User: The target is a bacterial Nif11 domain-containing protein, possibly just one domain of it: MDIKAKIEELVKKAQTDKNFAANFAANPIKAIKDAMGINLPDDQLNAIVAGVKTKLNLDKASGLLGSAAKKLF
The starting binder is a nanobody: QVQLVESGGGLVQAGGSLRLSCAASGSISSFYVTGWYRQAPGKQRELVAAIIYDEYIMYADSVKGRFTLSRDNAKNTVYLQMNSLKPEDTAVYYCNVQNYREYWGQGTQVTVSS

A model of the two together, with the target as the first chain:
């Protein structure tokens, strides 16, 4: 339900956790389910994936990517 | 198939305002992402603003506080209110929506003169 909080949490994880960043690049839906243990409808999961990708692209443009997340690009 | 038509671009003096509109041929409430990108000559297309689902609006740092993204589901239209425009905002602005597919408009030119 609080999609903003979920997106922000996962973005921080992708910025700092190399294993999560790699898993998210390979299979973002599975990576989110595994990391959070969340049981959400598919449309909300897809929205969270889109939001995480969007925020990471904005962080890249602003020079704010951590070393873990740089391999996503 | 979804078609997107942008309008509202034009020439404006620095410090001025423009409101871009993007009319969709289908319901925009069915898209996970709705937003605007821009591309200046010789540069890569960059995200300006996006709304995720109906809940999370994100802006590029360069436009925060000056641009406001909104949508009107009844009119199937996405708006970008651009205030305090600067010459560096000069670009072609593209509407973008995503569900399982990604759709783009044809673009509308915004030119900000000093």
């Amino acid at each position: 339900m609080d999609i903003k909080a979920k997106i922000e949490e996962l973005v921080k994880k992708a910025q700092t956790d190399k294993n999560f960043a790699a898993n998210f690049a390979a299979n973002p839906i599975k990576a989110i389910k595994d990391a959070m243990g969340i049981n959400l409808p598919d449309d909300q999961l897809n929205a969270i994936v889109a939001g995480v990708k969007t925020k990471l692209n904005l962080d890249k443009a602003s020079g704010l990517l951590g070393s873990a997340a740089k391999k996503l690009f | 198939q979804v078609q997107l038509v942008e309008s509202g671009g034009g020439l404006v003096q620095a410090g001025g305002s423009l409101r871009l509109s993007c009319a969709a041929s289908g319901s925009i409430s069915s898209f996970y992402v709705t937003g605007w990108y821009r591309q200046a000559p010789g540069k890569q297309r960059e995200l300006v603003a996006a709304i995720i689902y109906d809940e999370y609006i994100m802006y590029a740092d360069s436009v925060k506080g000056r641009f406001t993204l909104s949508r009107d589901n009844a009119k199937n239209t996405v708006y970008l209110q651009m205030n305090s425009l600067k010459p560096e905002d000069t670009a072609v602005y593209y509407c973008n929506v995503q569900n399982y597919r990604e759709y783009w408009g044809q673009g509308t030119q915004v030119t900000v003169s000093s």
Where does it sit?

Model: On a helical surface that includes target I3, K4, I7 and E8 and a stretch from D43 to S62. The nanobody relies mainly on CDR2, helped by Y32 in CDR1 and framework L47 and D61. Numbering is sequential along each chain, not by an antibody scheme. All structures and binding effects here are computed predictions, plausible guesses rather than measurements.

User: The first candidate makes Y53E, E55Y and Y56S in CDR2. What happens?

Model: Y53 lies against target I3, Q44 and A47 and hydrogen-bonds to D43. E55 touches target I3, while Y56 covers K4, I7 and E8 and hydrogen-bonds to E8. The edits are predicted to weaken binding, so the start remains the running best. No reliable pose emerges. Losing both rings probably costs packing, and glutamate may be unwelcome near target D43.

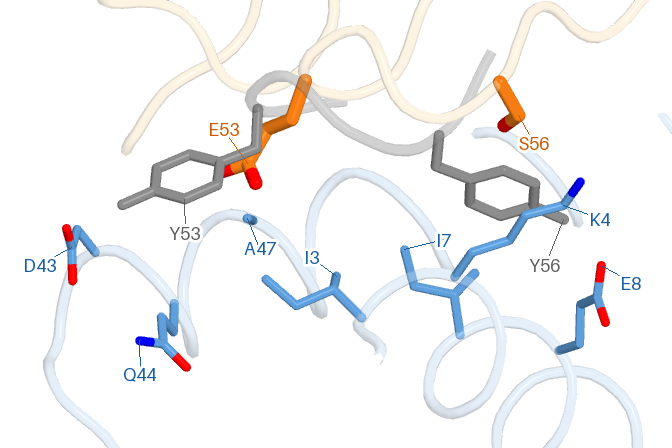
Y53E and Y56S near target I3, K4, I7, E8 and D43, with old side chains gray, new ones orange and target residues blue. Dashes in these pictures mark polar contacts in a single prediction; a bond that most other predictions lack is treated as absent in the text.

User: What about A50V with Q98K?

Model: Binder A50, in CDR2, grazes target T54, and Q98, in CDR3, has no lasting contact. The pair is predicted to improve binding and becomes the running best. V50 still only grazes T54 and K98 stays off the target, so the contacts do not explain the gain.

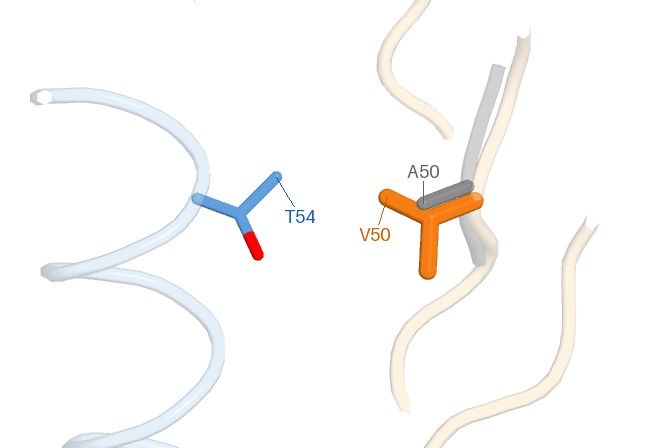
A50V beside target T54.

User: And V33Y, in CDR1?

Model: V33 just reaches target A50. The modelled interaction gets much weaker, and the edit is dropped. The nanobody has no dependable placement, suggesting that the larger ring is hard to accommodate with these particular neighbours.

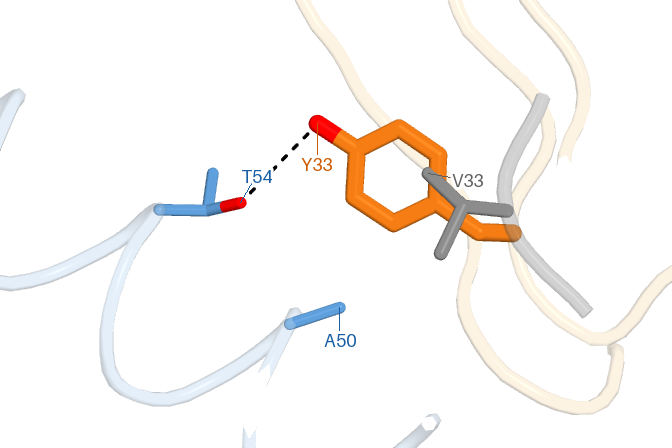
V33Y near target A50 and T54.

User: How does V50H fare?

Model: Binder V50 has only its light touch on target T54. Histidine ranks far lower and is discarded. Without a trustworthy pose, I can only infer that a spot accepting alanine and valine is poorly suited to a bulkier, polar ring.

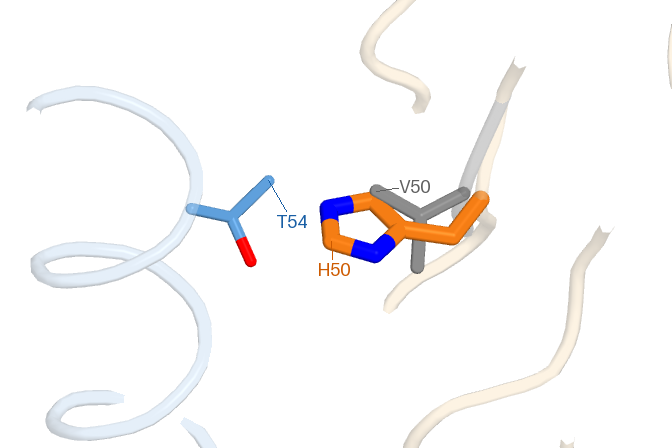
V50H near target T54, overlaid on the earlier pose.

User: What do S30D, I52Y and M58K do together?

Model: S30, in CDR1, makes no regular contact. In CDR2, I52 rests on target A47 and G51, and M58 on G51, T54 and K55. The predicted effect is strongly negative, so none is kept. The pose becomes uncertain. Tyrosine might crowd the helix, and lysine might be repelled by target K55, but the causes cannot be separated.

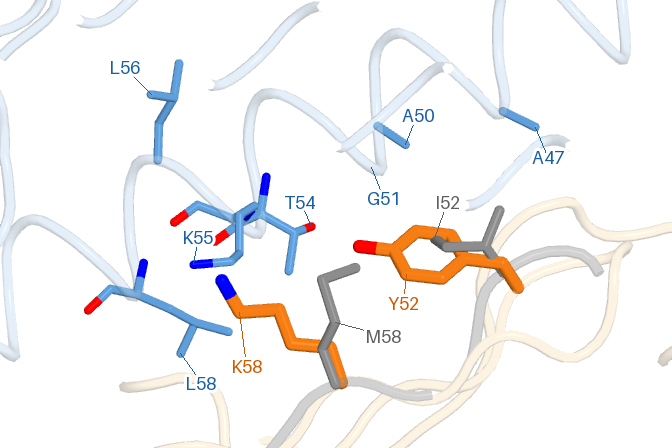
I52Y and M58K near target A47, G51, T54 and K55, overlaid on the earlier pose.

User: What about T34I alone?

Model: T34, in CDR1, has no steady contact with the target. The edit is predicted to strengthen binding and joins A50V and Q98K in the running best. I34 also stays off the target, but binder I52 now packs against target A50, and Y53 against D43. The benefit may be indirect, with a more hydrophobic side chain helping to seat the loops.

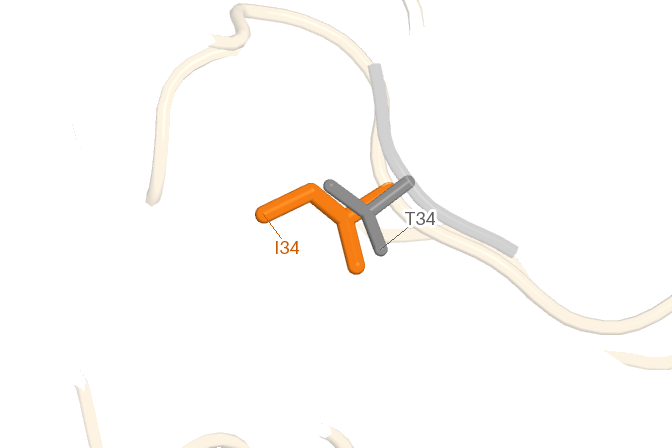
T34I, with no target residue close enough to be drawn.

User: Suppose the edits are Y53S and Y56F.

Model: Y53 spans target I3, D43, Q44 and A47, hydrogen-bonding to D43 and Q44. Y56 lies on target K4, I7 and E8, with its hydrogen bond to E8. This candidate ranks lower and is set aside. S53 reaches only I3, while F56 keeps K4 and I7 but loses E8. Serine is probably too short to bridge the helices, and phenylalanine lacks the hydroxyl that pairs with glutamate. Either could contribute.

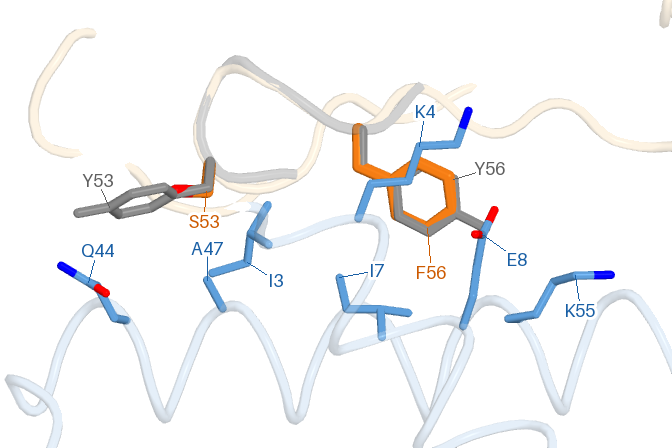
Y53S and Y56F near target I3, K4, I7, E8, Q44 and A47.

User: And Y32W, Y53L and Y59F?

Model: Y32 sits against target D43, N46 and A47, Y53 bridges I3 and the D43 to A47 patch, and Y59, in CDR2, brushes target L58. The set is predicted to impair binding severely and goes no further. No pose is convincing. Leucine cannot supply the hydrogen bonds of Y53, and tryptophan may be too broad at 32.

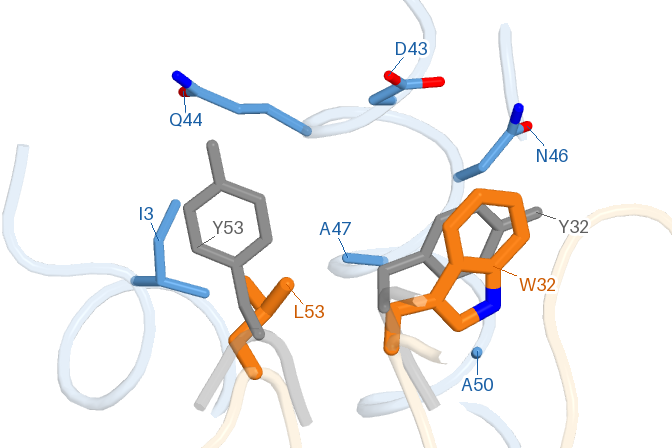
Y53L and Y32W near target I3, D43, Q44, N46 and A47.

User: How about I52G with E55V?

Model: I52 contacts target I7, A47, A50 and G51. E55 touches target I3 and hydrogen-bonds to its backbone, though close to the like charge of D2. The modelled interaction gets far weaker, leaving the running best unchanged. The binder's position is unresolved. Valine would remove the repulsion but also the hydrogen bond, while glycine probably leaves a gap and loosens the loop.

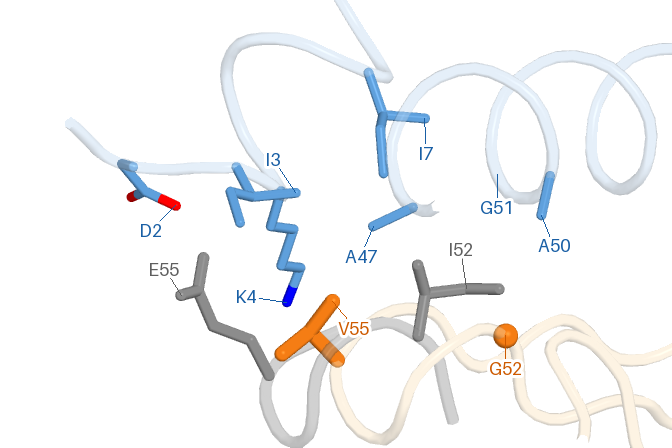
I52G and E55V near target D2, I3, I7, A47 and G51.

User: What does V33Y do now that I34 is beside it?

Model: V33 still only skims target A50. Again the edit ranks far lower and is not kept. There is no reliable pose, so I34 alone does not appear to make the ring acceptable.

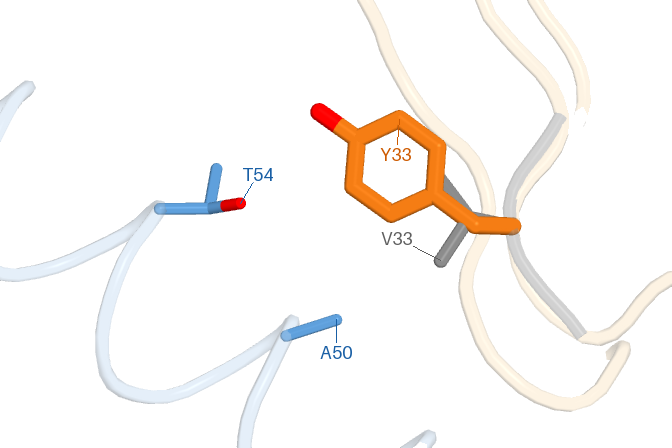
V33Y near target A50 and T54, overlaid on the earlier pose.

User: Next come V50A, E55V and M58K.

Model: Binder V50 grazes target T54, E55 holds the I3 backbone, and M58 lies along target G51, T54, K55 and L58. Together the edits are predicted to weaken binding greatly, and all are dropped. No clear pose forms. The starting design already has alanine at 50, so suspicion falls more on the valine and the lysine.

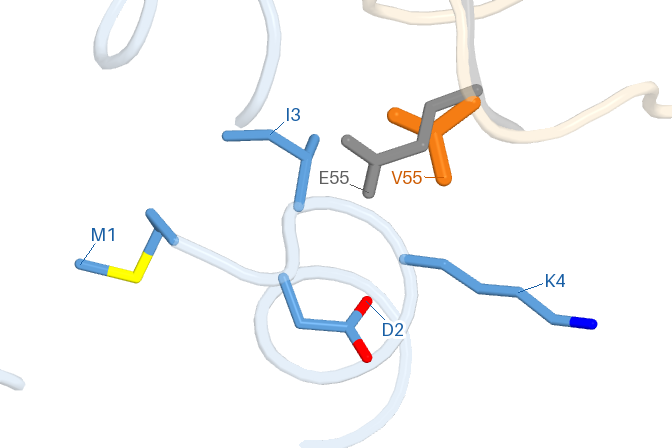
E55V near target M1, D2, I3 and K4, overlaid on the earlier pose.

User: What follows from E55I and Y56M?

Model: E55 meets target I3, and Y56 covers K4, I7 and E8. The predicted effect is heavily negative, so the running best stands. The placement is doubtful, perhaps because these nonpolar side chains can make neither the hydrogen bond to I3 nor the one to E8.

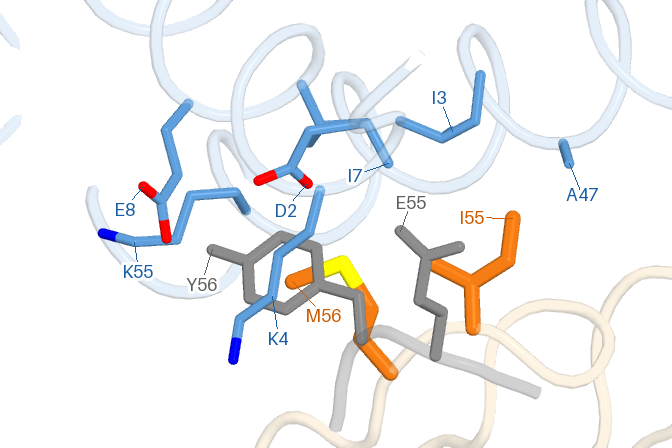
E55I and Y56M near target D2, I3, K4, I7 and E8.

User: What about V33Y, E55D and M58L together?

Model: V33 is at the edge of target A50, E55 touches I3 near D2, and M58 runs from target G51 to L58. The modelled interaction gets stronger, and all three edits enter the running best.

Y33 now packs on target A50, as does Y32. D55 has no steady contact, and binder L58 keeps target T54 and K55. Y32 leaves target D43, I52 leaves A50, and Y53 loses its hydrogen bond to D43. Since V33Y alone ranks far lower, its effect seems to depend on one or both companions. Shorter side chains may let the binder settle around the ring, and aspartate may ease repulsion from target D2, but no edit can take sole credit.

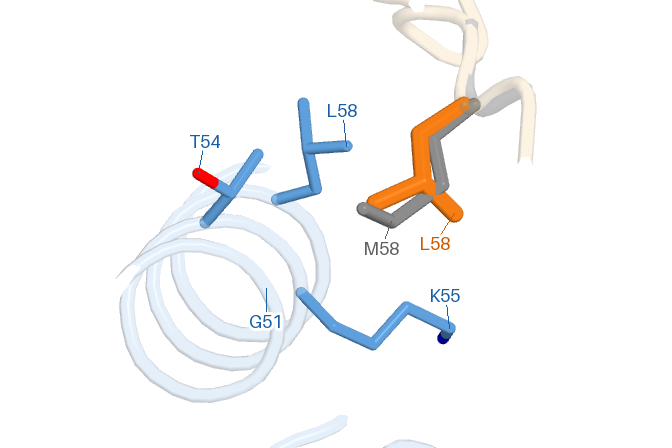
M58L beside target G51, T54, K55 and L58.

User: And Y33V with Y56E?

Model: Y33 rests on target A50, and Y56 on K4, I7 and E8. This pair is predicted to impair binding sharply and is rejected. It gives no credible pose. Glutamate would put a negative charge where a hydroxyl bonds to target E8, and valine probably gives up packing on A50.

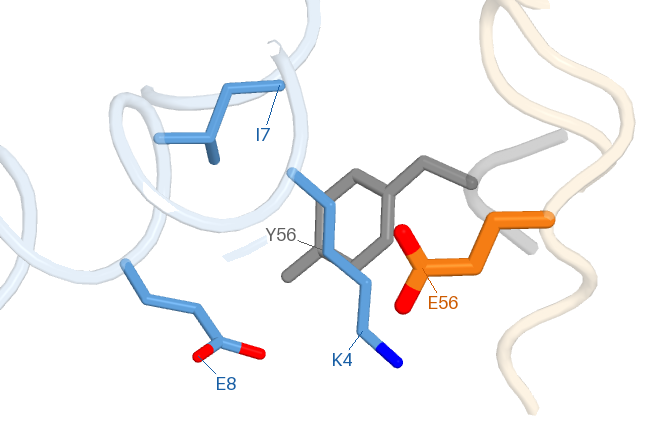
Y56E near target K4, I7 and E8.

User: How do Y53I and Y56N compare?

Model: Y53 packs on target I3, D43, Q44 and A47 and hydrogen-bonds to Q44, while Y56 holds the K4, I7 and E8 patch. The candidate ranks well below the running best, which stays. Its pose is undetermined. Neither replacement is likely to match tyrosine's broad face and distant hydroxyl.

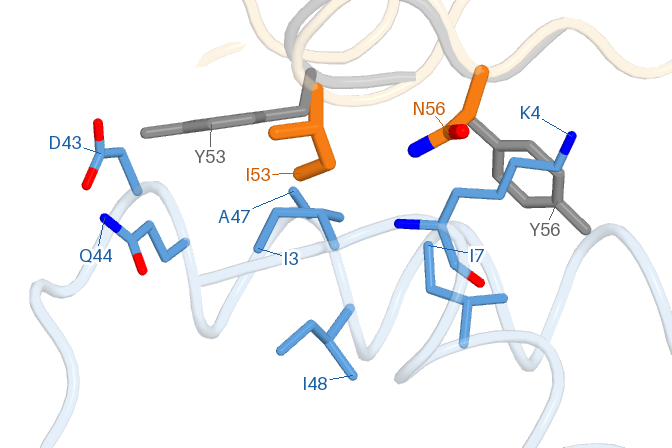
Y53I and Y56N near target I3, K4, I7, D43 and Q44, overlaid on the earlier pose.

User: What if Y32E and Y56R introduce charges?

Model: Y32 lies over target N46, A47 and A50, and Y56 hydrogen-bonds to E8 beside K4 and I7. The modelled interaction gets much weaker, and neither edit survives. No firm pose appears. Arginine could in principle pair with target E8 but would also approach K4, and glutamate seems a poor cover for alanines.

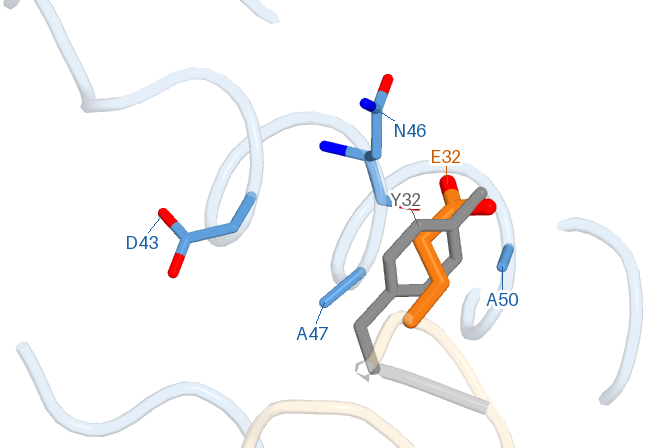
Y32E near target D43, N46, A47 and A50, overlaid on the earlier pose.

User: What about Y53F with Y59I?

Model: Y53 bridges target I3 and the D43 to A47 patch, bonding to Q44, while Y59 lightly touches target L58. The predicted effect is strongly negative, so both are discarded. The nanobody takes a different pose, with F53 on target K4, I7 and K55, and I59 without steady contact. The Y53 hydroxyl may help fix the orientation, though Y59I could also drive the shift.

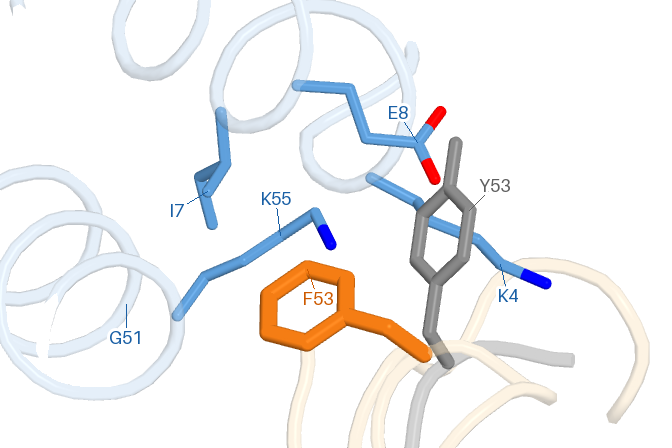
Y53F near target K4, I7, E8 and K55, with the old binder overlaid on the candidate's pose.

User: And Y32R, I52F and Y53N?

Model: Y32 covers target N46, A47 and A50, I52 meets A47 and G51, and Y53 reaches from I3 to Q44. These edits are predicted to weaken binding substantially and are not carried forward. The pose is unreliable, plausibly because all three residues around target A47 change shape at once.

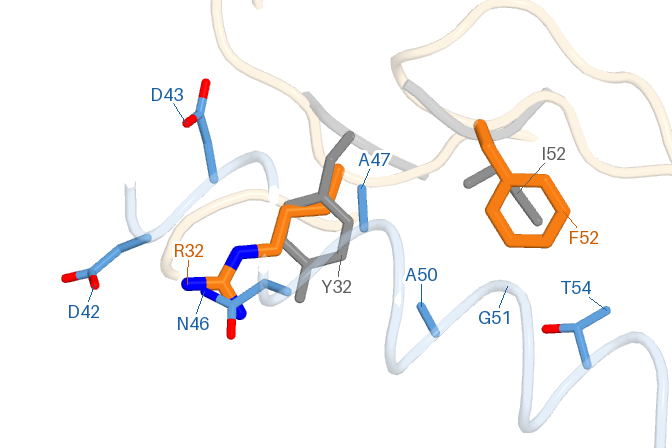
Y32R and I52F near target N46, A47, A50 and G51, overlaid on the earlier pose.

User: What happens with Y32L and Y33P?

Model: Both tyrosines pack on target A50, and Y32 also on N46 and A47. The candidate ranks far lower, so the running best holds. P33 touches target A47 and A50, but L32 makes no lasting contact and Y53 comes off Q44. Proline probably cannot replace the lost aromatic surface, and it may distort CDR1.

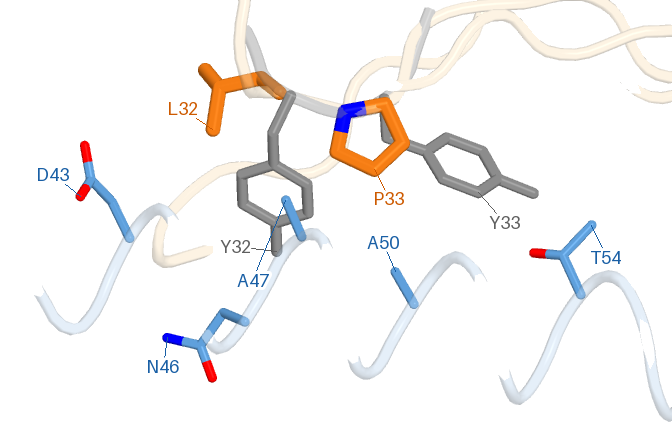
Y32L and Y33P near target D43, N46, A47 and A50.

User: Which design is best overall?

Model: The one carrying V33Y, T34I, A50V, E55D, M58L and Q98K. It ranks far higher than the start, with moderate confidence in its predicted interface: QVQLVESGGGLVQAGGSLRLSCAASGSISSFYYIGWYRQAPGKQRELVAVIIYDDYILYADSVKGRFTLSRDNAKNTVYLQMNSLKPEDTAVYYCNVKNYREYWGQGTQVTVSS

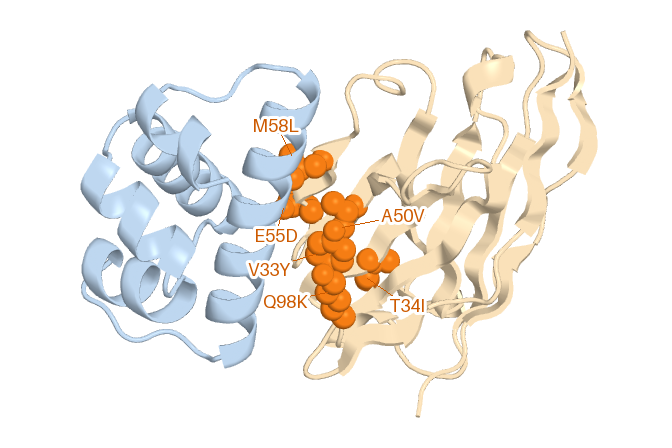
The final complex, with the target pale blue, the binder pale orange and side chains that differ from the start as orange spheres.

User: What does this target want from a binder?

Model: The predictions favor tyrosines that combine packing with hydrogen bonds: binder Y53 across target I3, D43, Q44 and A47, bonding to Q44, and Y56 across K4, I7 and E8, bonding to E8. They also favor Y32 over target N46, A47 and A50, and a medium aliphatic residue, I52, against A47 and G51. Every candidate replacing one of these ranks lower, though always with other edits present.

Binder position 58 suits methionine or leucine against target T54 and K55, while framework L47 packs on target L58 and D61 hydrogen-bonds to S62. Behind these contacts, the predictions favor isoleucine at binder 34 and a small nonpolar residue at 50. Tyrosine at 33 is favored only alongside D55 and L58.

They argue against histidine at binder 50 and, less certainly because the edits come in groups, against lysine at 58, hydrophobic residues at 55, glycine or a ring at 52, and giving up the tyrosines at 32, 53 and 56.